Target, a coil containing protein from Pseudomonadota (possibly one domain of it): MDERLQKQRAVTEKLILEAASKIEGSTGFTEHKEFIVRNELGLALDALADYGKHCEVNADYWHLLKKAAEVMGLKEQVKEFRRKRQLARASAIQPGIQPDEPASGGSAG

Starting binder, a nanobody of 113 residues: DVQLVESGGGLVQPGGSLRLSCAASESTFSSYNRAWYRQGPGEQRELVAVIRSSGSTYYADSVKGRFTISRDNAKNMVYLLMSNLRPEDTAVYYCNRLFFGPWGQGTQVTVSS

Predicted structure:
Amino acid sequence: MDERLQKQRAVTEKLILEAASKIEGSTGFTEHKEFIVRNELGLALDALADYGKHCEVNADYWHLLKKAAEVMGLKEQVKEFRRKRQLARASAIQPGIQPDEPASGGSAG
Amino acid sequence: DVQLVESGGGLVQPGGSLRLSCAASESTFSSYNRAWYRQGPGEQRELVAVIRSSGSTYYADSVKGRFTISRDNAKNMVYLLMSNLRPEDTAVYYCNRLFFGPWGQGTQVTVSS
């Protein structure tokens, strides 16, 4: 593997880890770390994309995945993540839904 | 709400074949990448094969050329056709999304002469 490919992998890994940091503390998101350890960055990207389909994530998350897909030359995924980013931006401005503190983790005391 | 029911496992001799099936109950079946995993005795669960929502596939090196993953979005089914089975393929096989969720009971595959 030449030096250019090593740099591409390092950039991709950094982007993937940054995206993963936005969902830090999510139960069971250890698969992306396993994939990275096994040099399966494409599968790590796929797993992060599935997470974003399952749980609410913001546009910055999809932007990082899009950049990783660009570095990896994954044209169809770039298109998909761009679309997901735009949808996430639209959802963030949806009226009538407010981040509220009422019952999440609140004690009965 | 996701329920996953794996089936099709059994005892087979080396060189034999089995077809595993996975029924998923979620209404967004077609939008997720789907995967088969396996866990051998005393081992960590490992990824075996992926079929993406696009239809493209991935296979672990240990099974490439012997296993075929497929999906039927109309029936919410994922399949794993296993050919030329080896004793090291002995494991409980699970289907799930590529990003994990609740696991089903799995289906046992035992390859023994």

The site was mostly helical. Target Asp46, Asp50, Lys53 and His54 formed a polar stretch beside the more hydrophobic Phe29, Phe35, Leu43, Ala47 and Tyr51, with several glutamates around the edges. The nanobody met it with all three binding loops (CDR1 to CDR3) and framework Leu47. Numbering runs sequentially along each chain, without an antibody scheme. All structures and binding effects described here were predicted by a model, and none should be taken as an experimental result.

The first trial changed Ser31 to Leu and Asn33 to Ser in CDR1, and was predicted to be highly damaging. Ser31 had hydrogen-bonded through its backbone to target Lys53, while Asn33 had packed against and hydrogen-bonded to target Asp50. The variant had no reliable pose, though a shorter serine might struggle to reach that aspartate. The starting sequence remained the working design.

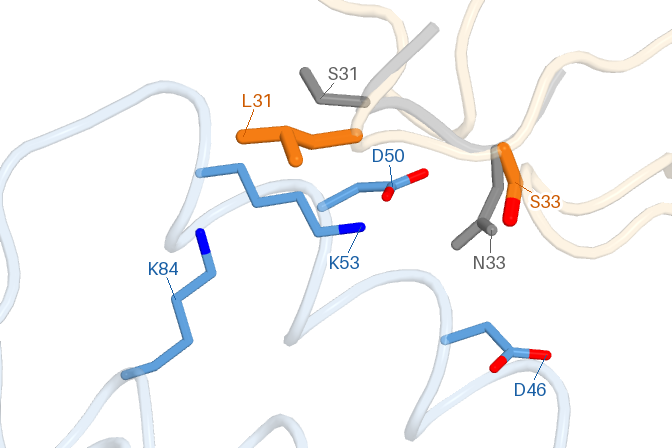
Ser31 to Leu and Asn33 to Ser are laid onto the earlier pose near target Asp46, Asp50 and Lys53, with old side chains gray, new ones orange and target residues blue. In every panel, a dashed line is a polar contact in that particular model; the discussion ignores those that don't recur across predictions.

Next came Asn33 to Lys with Phe100 to Ser in CDR3. This variant was predicted to bind much more weakly and could not be placed with confidence. Lysine might seem a natural partner for target Asp50, but its length may not suit the space asparagine occupied. Serine also removed the ring that had rested against target Glu31, so either substitution could have been responsible.

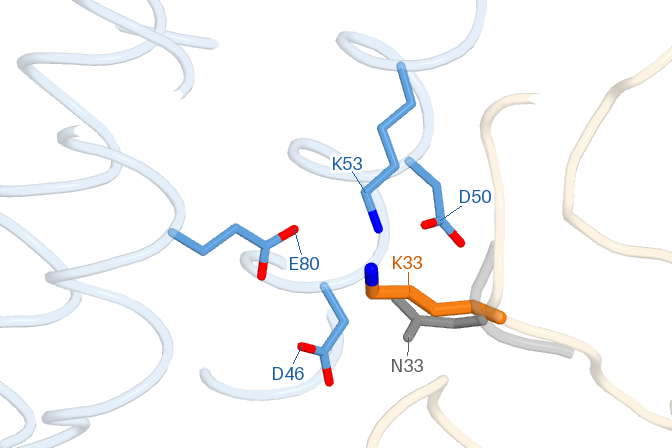
Asn33 to Lys is laid onto the earlier pose near target Asp46, Asp50 and Lys53.

Pairing Asn33 to Ala with Phe99 to Leu was predicted to be severely damaging, and left the binding geometry uncertain. Alanine has no side-chain group to hydrogen-bond with target Asp50. Leucine replaced a CDR3 ring that had packed against target Phe29, Ala47, Asp50 and Tyr51, and this trial could not separate the two effects.

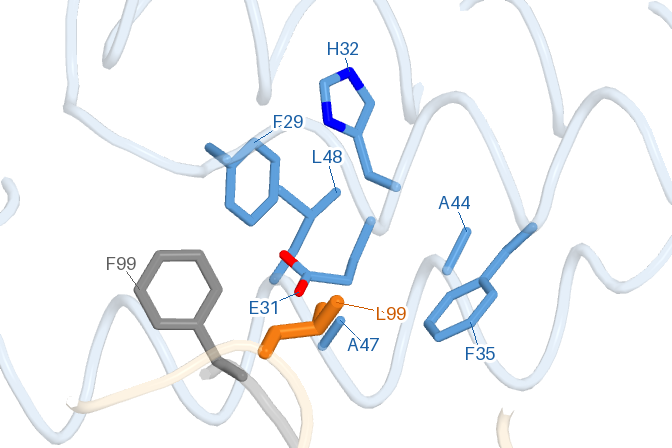
Phe99 to Leu is laid onto the earlier pose near target Phe29, Phe35 and Ala47.

With Ser31 to Gly and Tyr32 to Gly, the nanobody was predicted to bind far more weakly. Tyr32 had lain across target Asp50, Lys53 and His54. No dependable pose emerged, but adjacent glycines would both remove that packing surface and probably loosen CDR1.

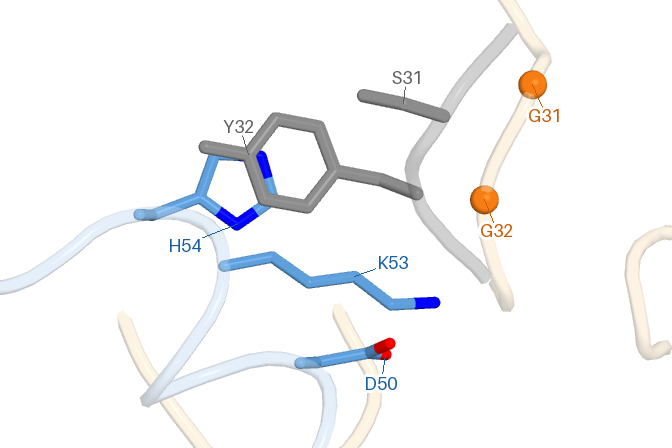
Ser31 to Gly and Tyr32 to Gly are shown with target Asp50, Lys53 and His54.

The same positions were then enlarged, Ser31 to Tyr and Tyr32 to Trp, and the result was predicted to be damaging. The larger rings may have crowded the surface around target Lys53, although the pose was too uncertain to show it. The working design was still the original.

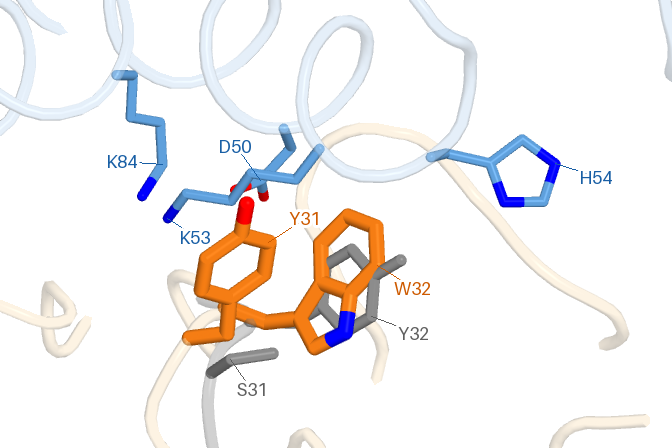
Ser31 to Tyr and Tyr32 to Trp are shown with target Asp50, Lys53, His54 and Lys84.

The sixth trial combined Tyr58 to Trp in CDR2 with Phe100 to Arg, and was predicted to be advantageous. Tryptophan preserved the tyrosine's hydrogen bond to target Glu40 and its packing on target Leu43. Arginine still lay against target Glu31, as phenylalanine had, but added a salt bridge and a backbone hydrogen bond to it. A positive charge plausibly suited this acidic edge, though neither substitution was tested alone. Both entered the working design.

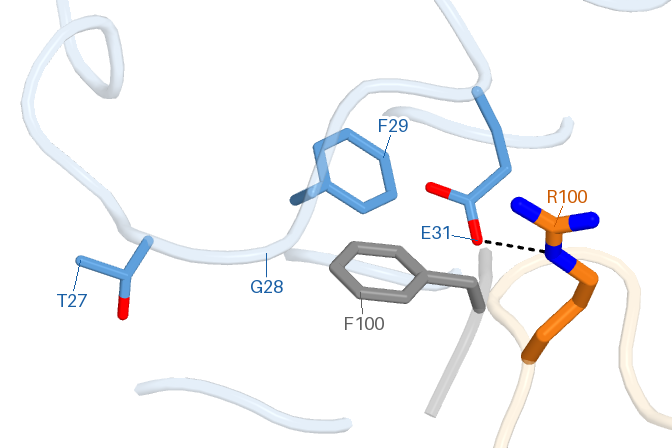
Phe100 to Arg is shown with target Thr27, Gly28, Phe29 and Glu31.

Changing Val50 to Leu in CDR2 and Leu98 to His in CDR3 was predicted to weaken binding greatly, and no trustworthy pose resulted. Val50 had only grazed target Leu43, whereas Leu98 had packed against target Phe35, Asp46 and Ala47 and made a backbone hydrogen bond to target Asp50. A polar ring may fit poorly in that partly hydrophobic spot, or the larger residue at binder position 50 may have disturbed its neighbors.

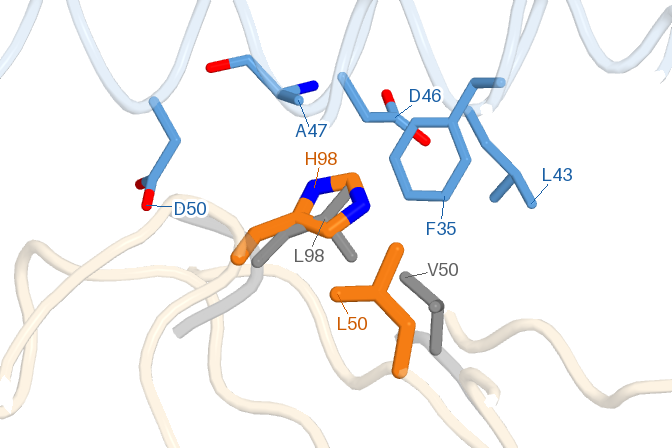
Val50 to Leu and Leu98 to His are shown with target Phe35, Leu43, Asp46, Ala47 and Asp50.

Asn33 to Ser returned alongside Trp58 to Phe, giving a variant predicted to bind more weakly. In the working design, Asn33 hydrogen-bonded to target Asp50 and to the backbone of target Asp46, an arrangement serine might not span. Phenylalanine lacks the ring nitrogen with which tryptophan could bond to target Glu40. The variant's own contacts could not be reliably modelled.

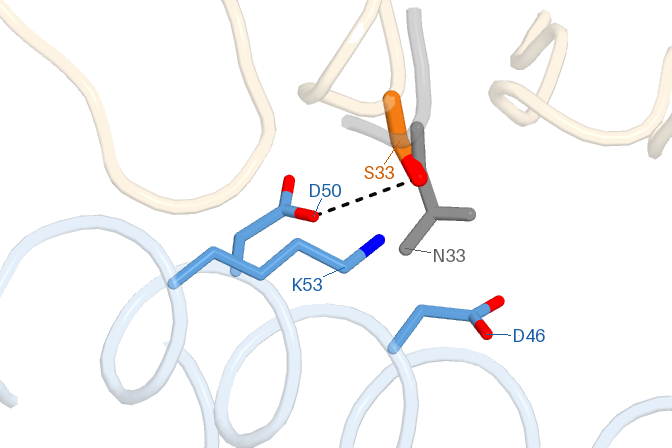
Asn33 to Ser is shown with target Asp46, Asp50 and Lys53.

Ser31 to Asp together with Phe99 to Leu was predicted to tighten binding. Aspartate kept the backbone hydrogen bond to target Lys53, packed against that residue and formed a salt bridge with target Lys84, despite lying near the like charge of target Glu80. Leucine retained the ring's packing on target Phe29, Asp50, Tyr51 and His54, but lost a backbone hydrogen bond to Asp50.

Elsewhere, binder Tyr32 traded a hydrogen bond with target His54 for one with the backbone of target Lys53. Binder Tyr37 gained a hydrogen bond and packing with target Glu31, while binder Arg100 lost its salt bridge there. Both substitutions were carried forward. Since Leu99 was acceptable here, the third trial's loss probably owed more to Asn33 to Ala.

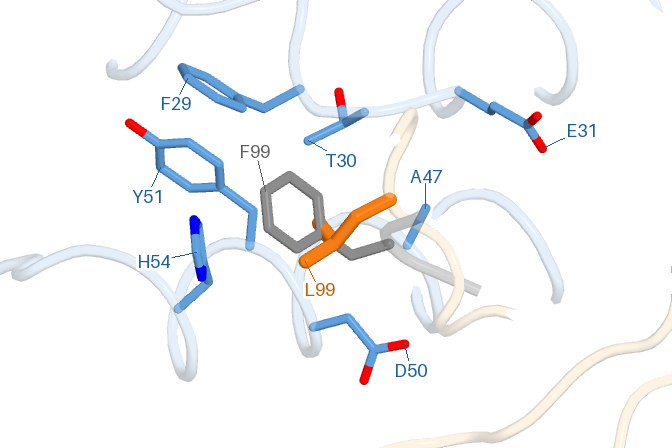
Phe99 to Leu is shown with target Phe29, Asp50, Tyr51 and His54.

In CDR2, Ser53 to Val and Ser54 to Ala were jointly predicted to be advantageous. Valine, like the serine before it, only brushed target Lys53 and Glu80, while alanine turned a glancing contact with target Glu76 into packing. Small nonpolar groups may rest well against the carbon portions of these charged side chains, but such modest changes explain the gain only partly. The pair joined the working design.

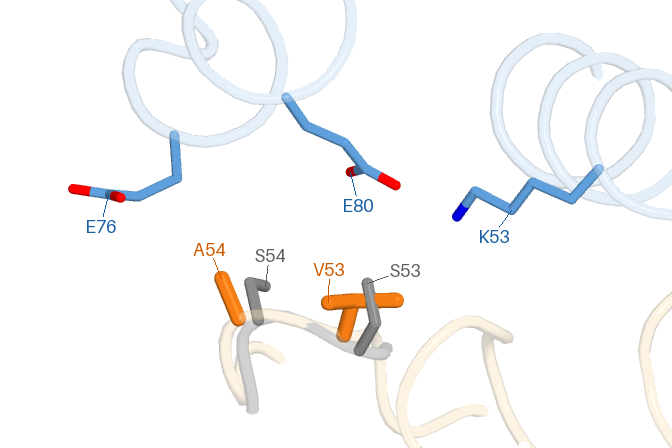
Ser53 to Val and Ser54 to Ala are shown with target Lys53, Glu76 and Glu80.

Weaker binding was predicted for Arg97 to Pro with Leu99 to Tyr, both in CDR3. Arg97 had by now been only lightly touching target Asp50 and His54, and proline kept just the Asp50 contact. Tyrosine packed on target Phe29, Asp50 and His54 but no longer on Tyr51, although binder Leu98 gained packing on target Phe35. The hydroxyl may have fitted poorly, or proline may have constrained the loop.

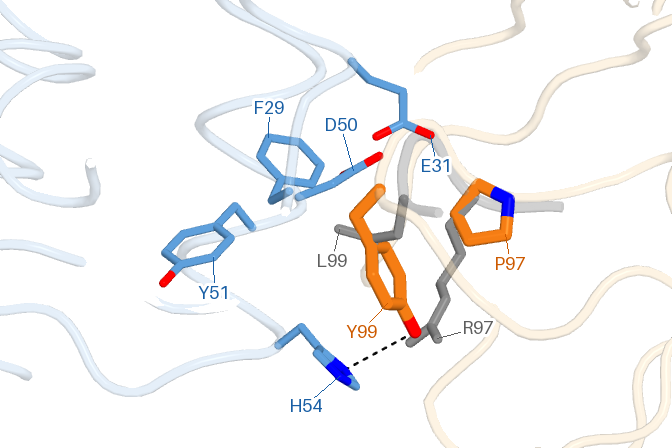
Arg97 to Pro and Leu99 to Tyr are shown with target Phe29, Asp50, Tyr51 and His54.

The twelfth trial, Tyr32 to Gln with Arg100 to Leu, was predicted to be very damaging. Glutamine packed against and hydrogen-bonded to target His54 but gave up the ring's contacts with target Asp50 and Lys53. Arg100 had been resting on target Thr30, whereas leucine found no steady partner. The pose shifted, and although binder Leu98 gained target Phe35, binder Asn33 lost hydrogen bonds and binder Leu47 left target Leu43. A new polar contact apparently could not offset this wider disruption.

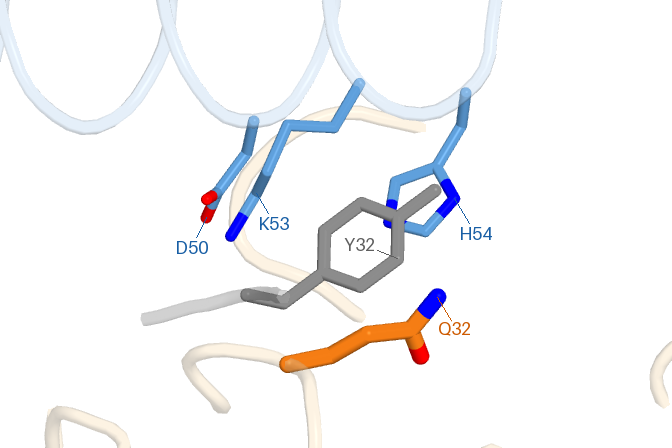
Tyr32 to Gln is shown with target Asp50, Lys53 and His54.

For Trp58 to Glu with Leu99 to Asp, the prediction was much weaker binding, with no well-defined pose. Trp58 had covered target Leu43, and Leu99 had sat among target Phe29, Asp50, Tyr51 and His54. Acids would probably be costly to bury there, and could be repelled by target Glu40 and Asp50.

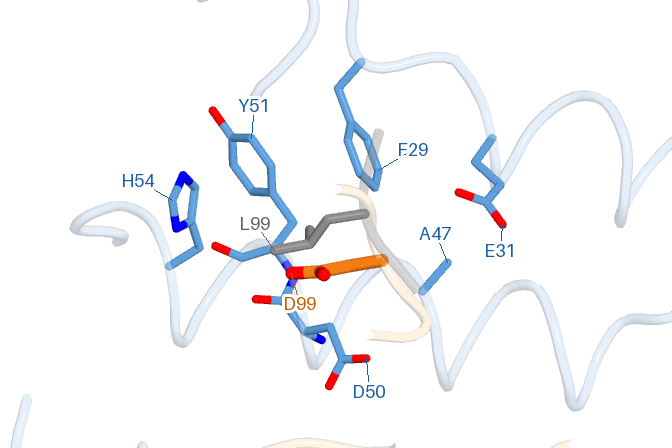
Leu99 to Asp is laid onto the earlier pose near target Phe29, Asp50, Tyr51 and His54.

Asp31 to Glu and Tyr32 to Phe were predicted to be tolerated, leaving binding about the same. By this stage Asp31 held only its backbone hydrogen bond to target Lys53, which glutamate preserved. Phenylalanine lost the hydrogen bond to that lysine's backbone but still packed on target Asp50, Lys53 and His54, suggesting that the ring mattered more than its hydroxyl. The working design was left unchanged.

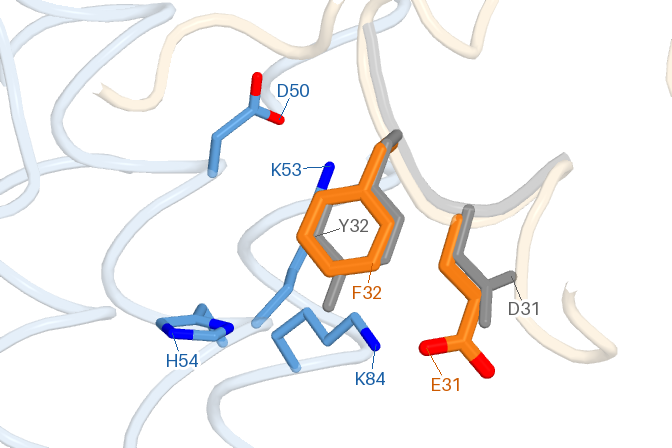
Asp31 to Glu and Tyr32 to Phe are shown with target Asp50, Lys53, His54 and Lys84.

When Tyr32 to Phe was paired with Leu98 to Ile, the nanobody was predicted to bind more tightly. Phenylalanine again kept the ring packing. Isoleucine stayed against target Asp46 and Ala47 but lost the backbone hydrogen bond to target Asp50, while binder Arg100 regained its salt bridge and backbone hydrogen bond with target Glu31. The branched isoleucine may have repositioned CDR3, though it was never tested alone. Both substitutions were kept.

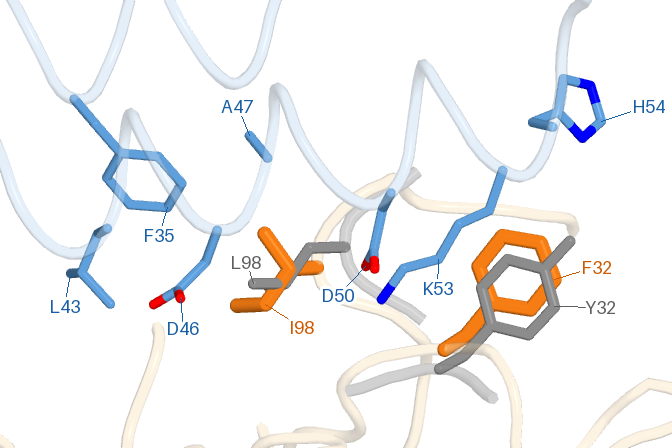
Tyr32 to Phe and Leu98 to Ile are shown with target Asp46, Ala47, Asp50, Lys53 and His54.

The combination of Asp31 to Glu and Asn33 to Gln was predicted to be strongly damaging, and its pose was unresolved. Glutamate had been tolerated at binder position 31 earlier, which points toward the glutamine. It retains asparagine's amide, but an extra carbon could put that group out of register with target Asp46 and Asp50.

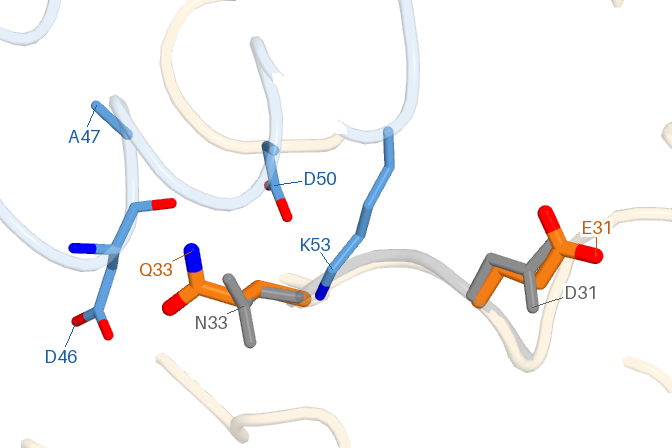
Asp31 to Glu and Asn33 to Gln are laid onto the earlier pose near target Asp46, Asp50 and Lys53.

Replacing Arg52 with Asn in CDR2 and Arg100 with Thr was predicted to weaken binding sharply, with no convincing pose. Arg52 had formed a salt bridge with target Asp46, and Arg100 had paired with target Glu31 and Glu34. Short, neutral side chains cannot make those salt bridges, a likely reason for the loss, though each arginine's share is unknown.

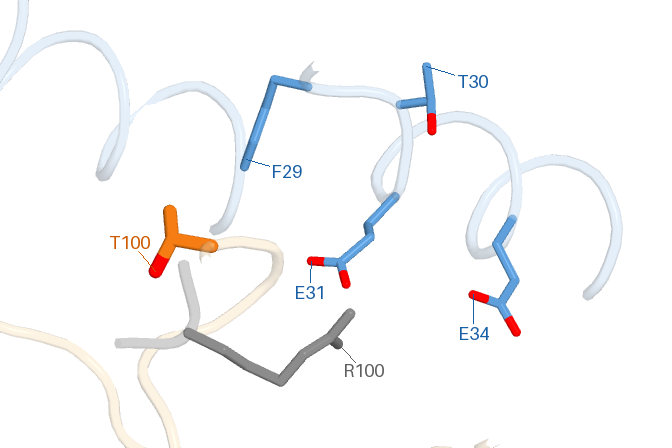
Arg100 to Thr is shown with target Phe29, Thr30, Glu31 and Glu34.

The best design overall came from the fifteenth trial. It carried Ser31 to Asp, Tyr32 to Phe, Ser53 to Val, Ser54 to Ala, Tyr58 to Trp, Leu98 to Ile, Phe99 to Leu and Phe100 to Arg. It had a confidently modelled interface and was predicted to bind far more tightly than the start.

Final sequence: DVQLVESGGGLVQPGGSLRLSCAASESTFSDFNRAWYRQGPGEQRELVAVIRVAGSTWYADSVKGRFTISRDNAKNMVYLLMSNLRPEDTAVYYCNRILRGPWGQGTQVTVSS

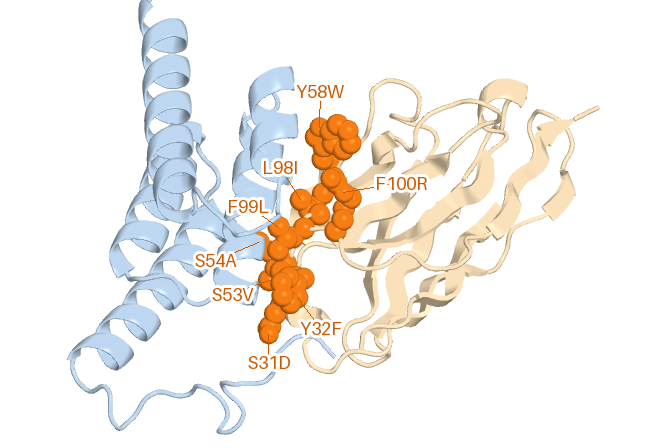
The final complex is shown with the target pale blue, the binder pale orange and side chains that differ from the start as orange spheres.

For this target, the predictions favor asparagine at binder position 33, bonding to target Asp46 and Asp50. Every variant replacing it fared worse, though each carried a second substitution. Around it, they favor a phenylalanine or tyrosine ring at binder position 32 across target Asp50, Lys53 and His54, and hydrophobic packing from Ile98 on target Ala47, Leu99 on target Phe29 and Tyr51, and Leu47 and Trp58 on target Leu43. At the acidic edges, they favor binder Arg52 facing target Asp46, Arg100 facing target Glu31 and Glu34, and small nonpolar Val53 and Ala54 against target Glu80 and Glu76. Binder position 31 accepted an acid while keeping its backbone bond to target Lys53.

With the caution that substitutions came in pairs, the predictions argue against glycines or oversized rings in CDR1, glutamine at binder position 32, histidine at 98, acids at 58 and 99, proline at 97 with tyrosine at 99, and stripping the positive charges from 52 and 100.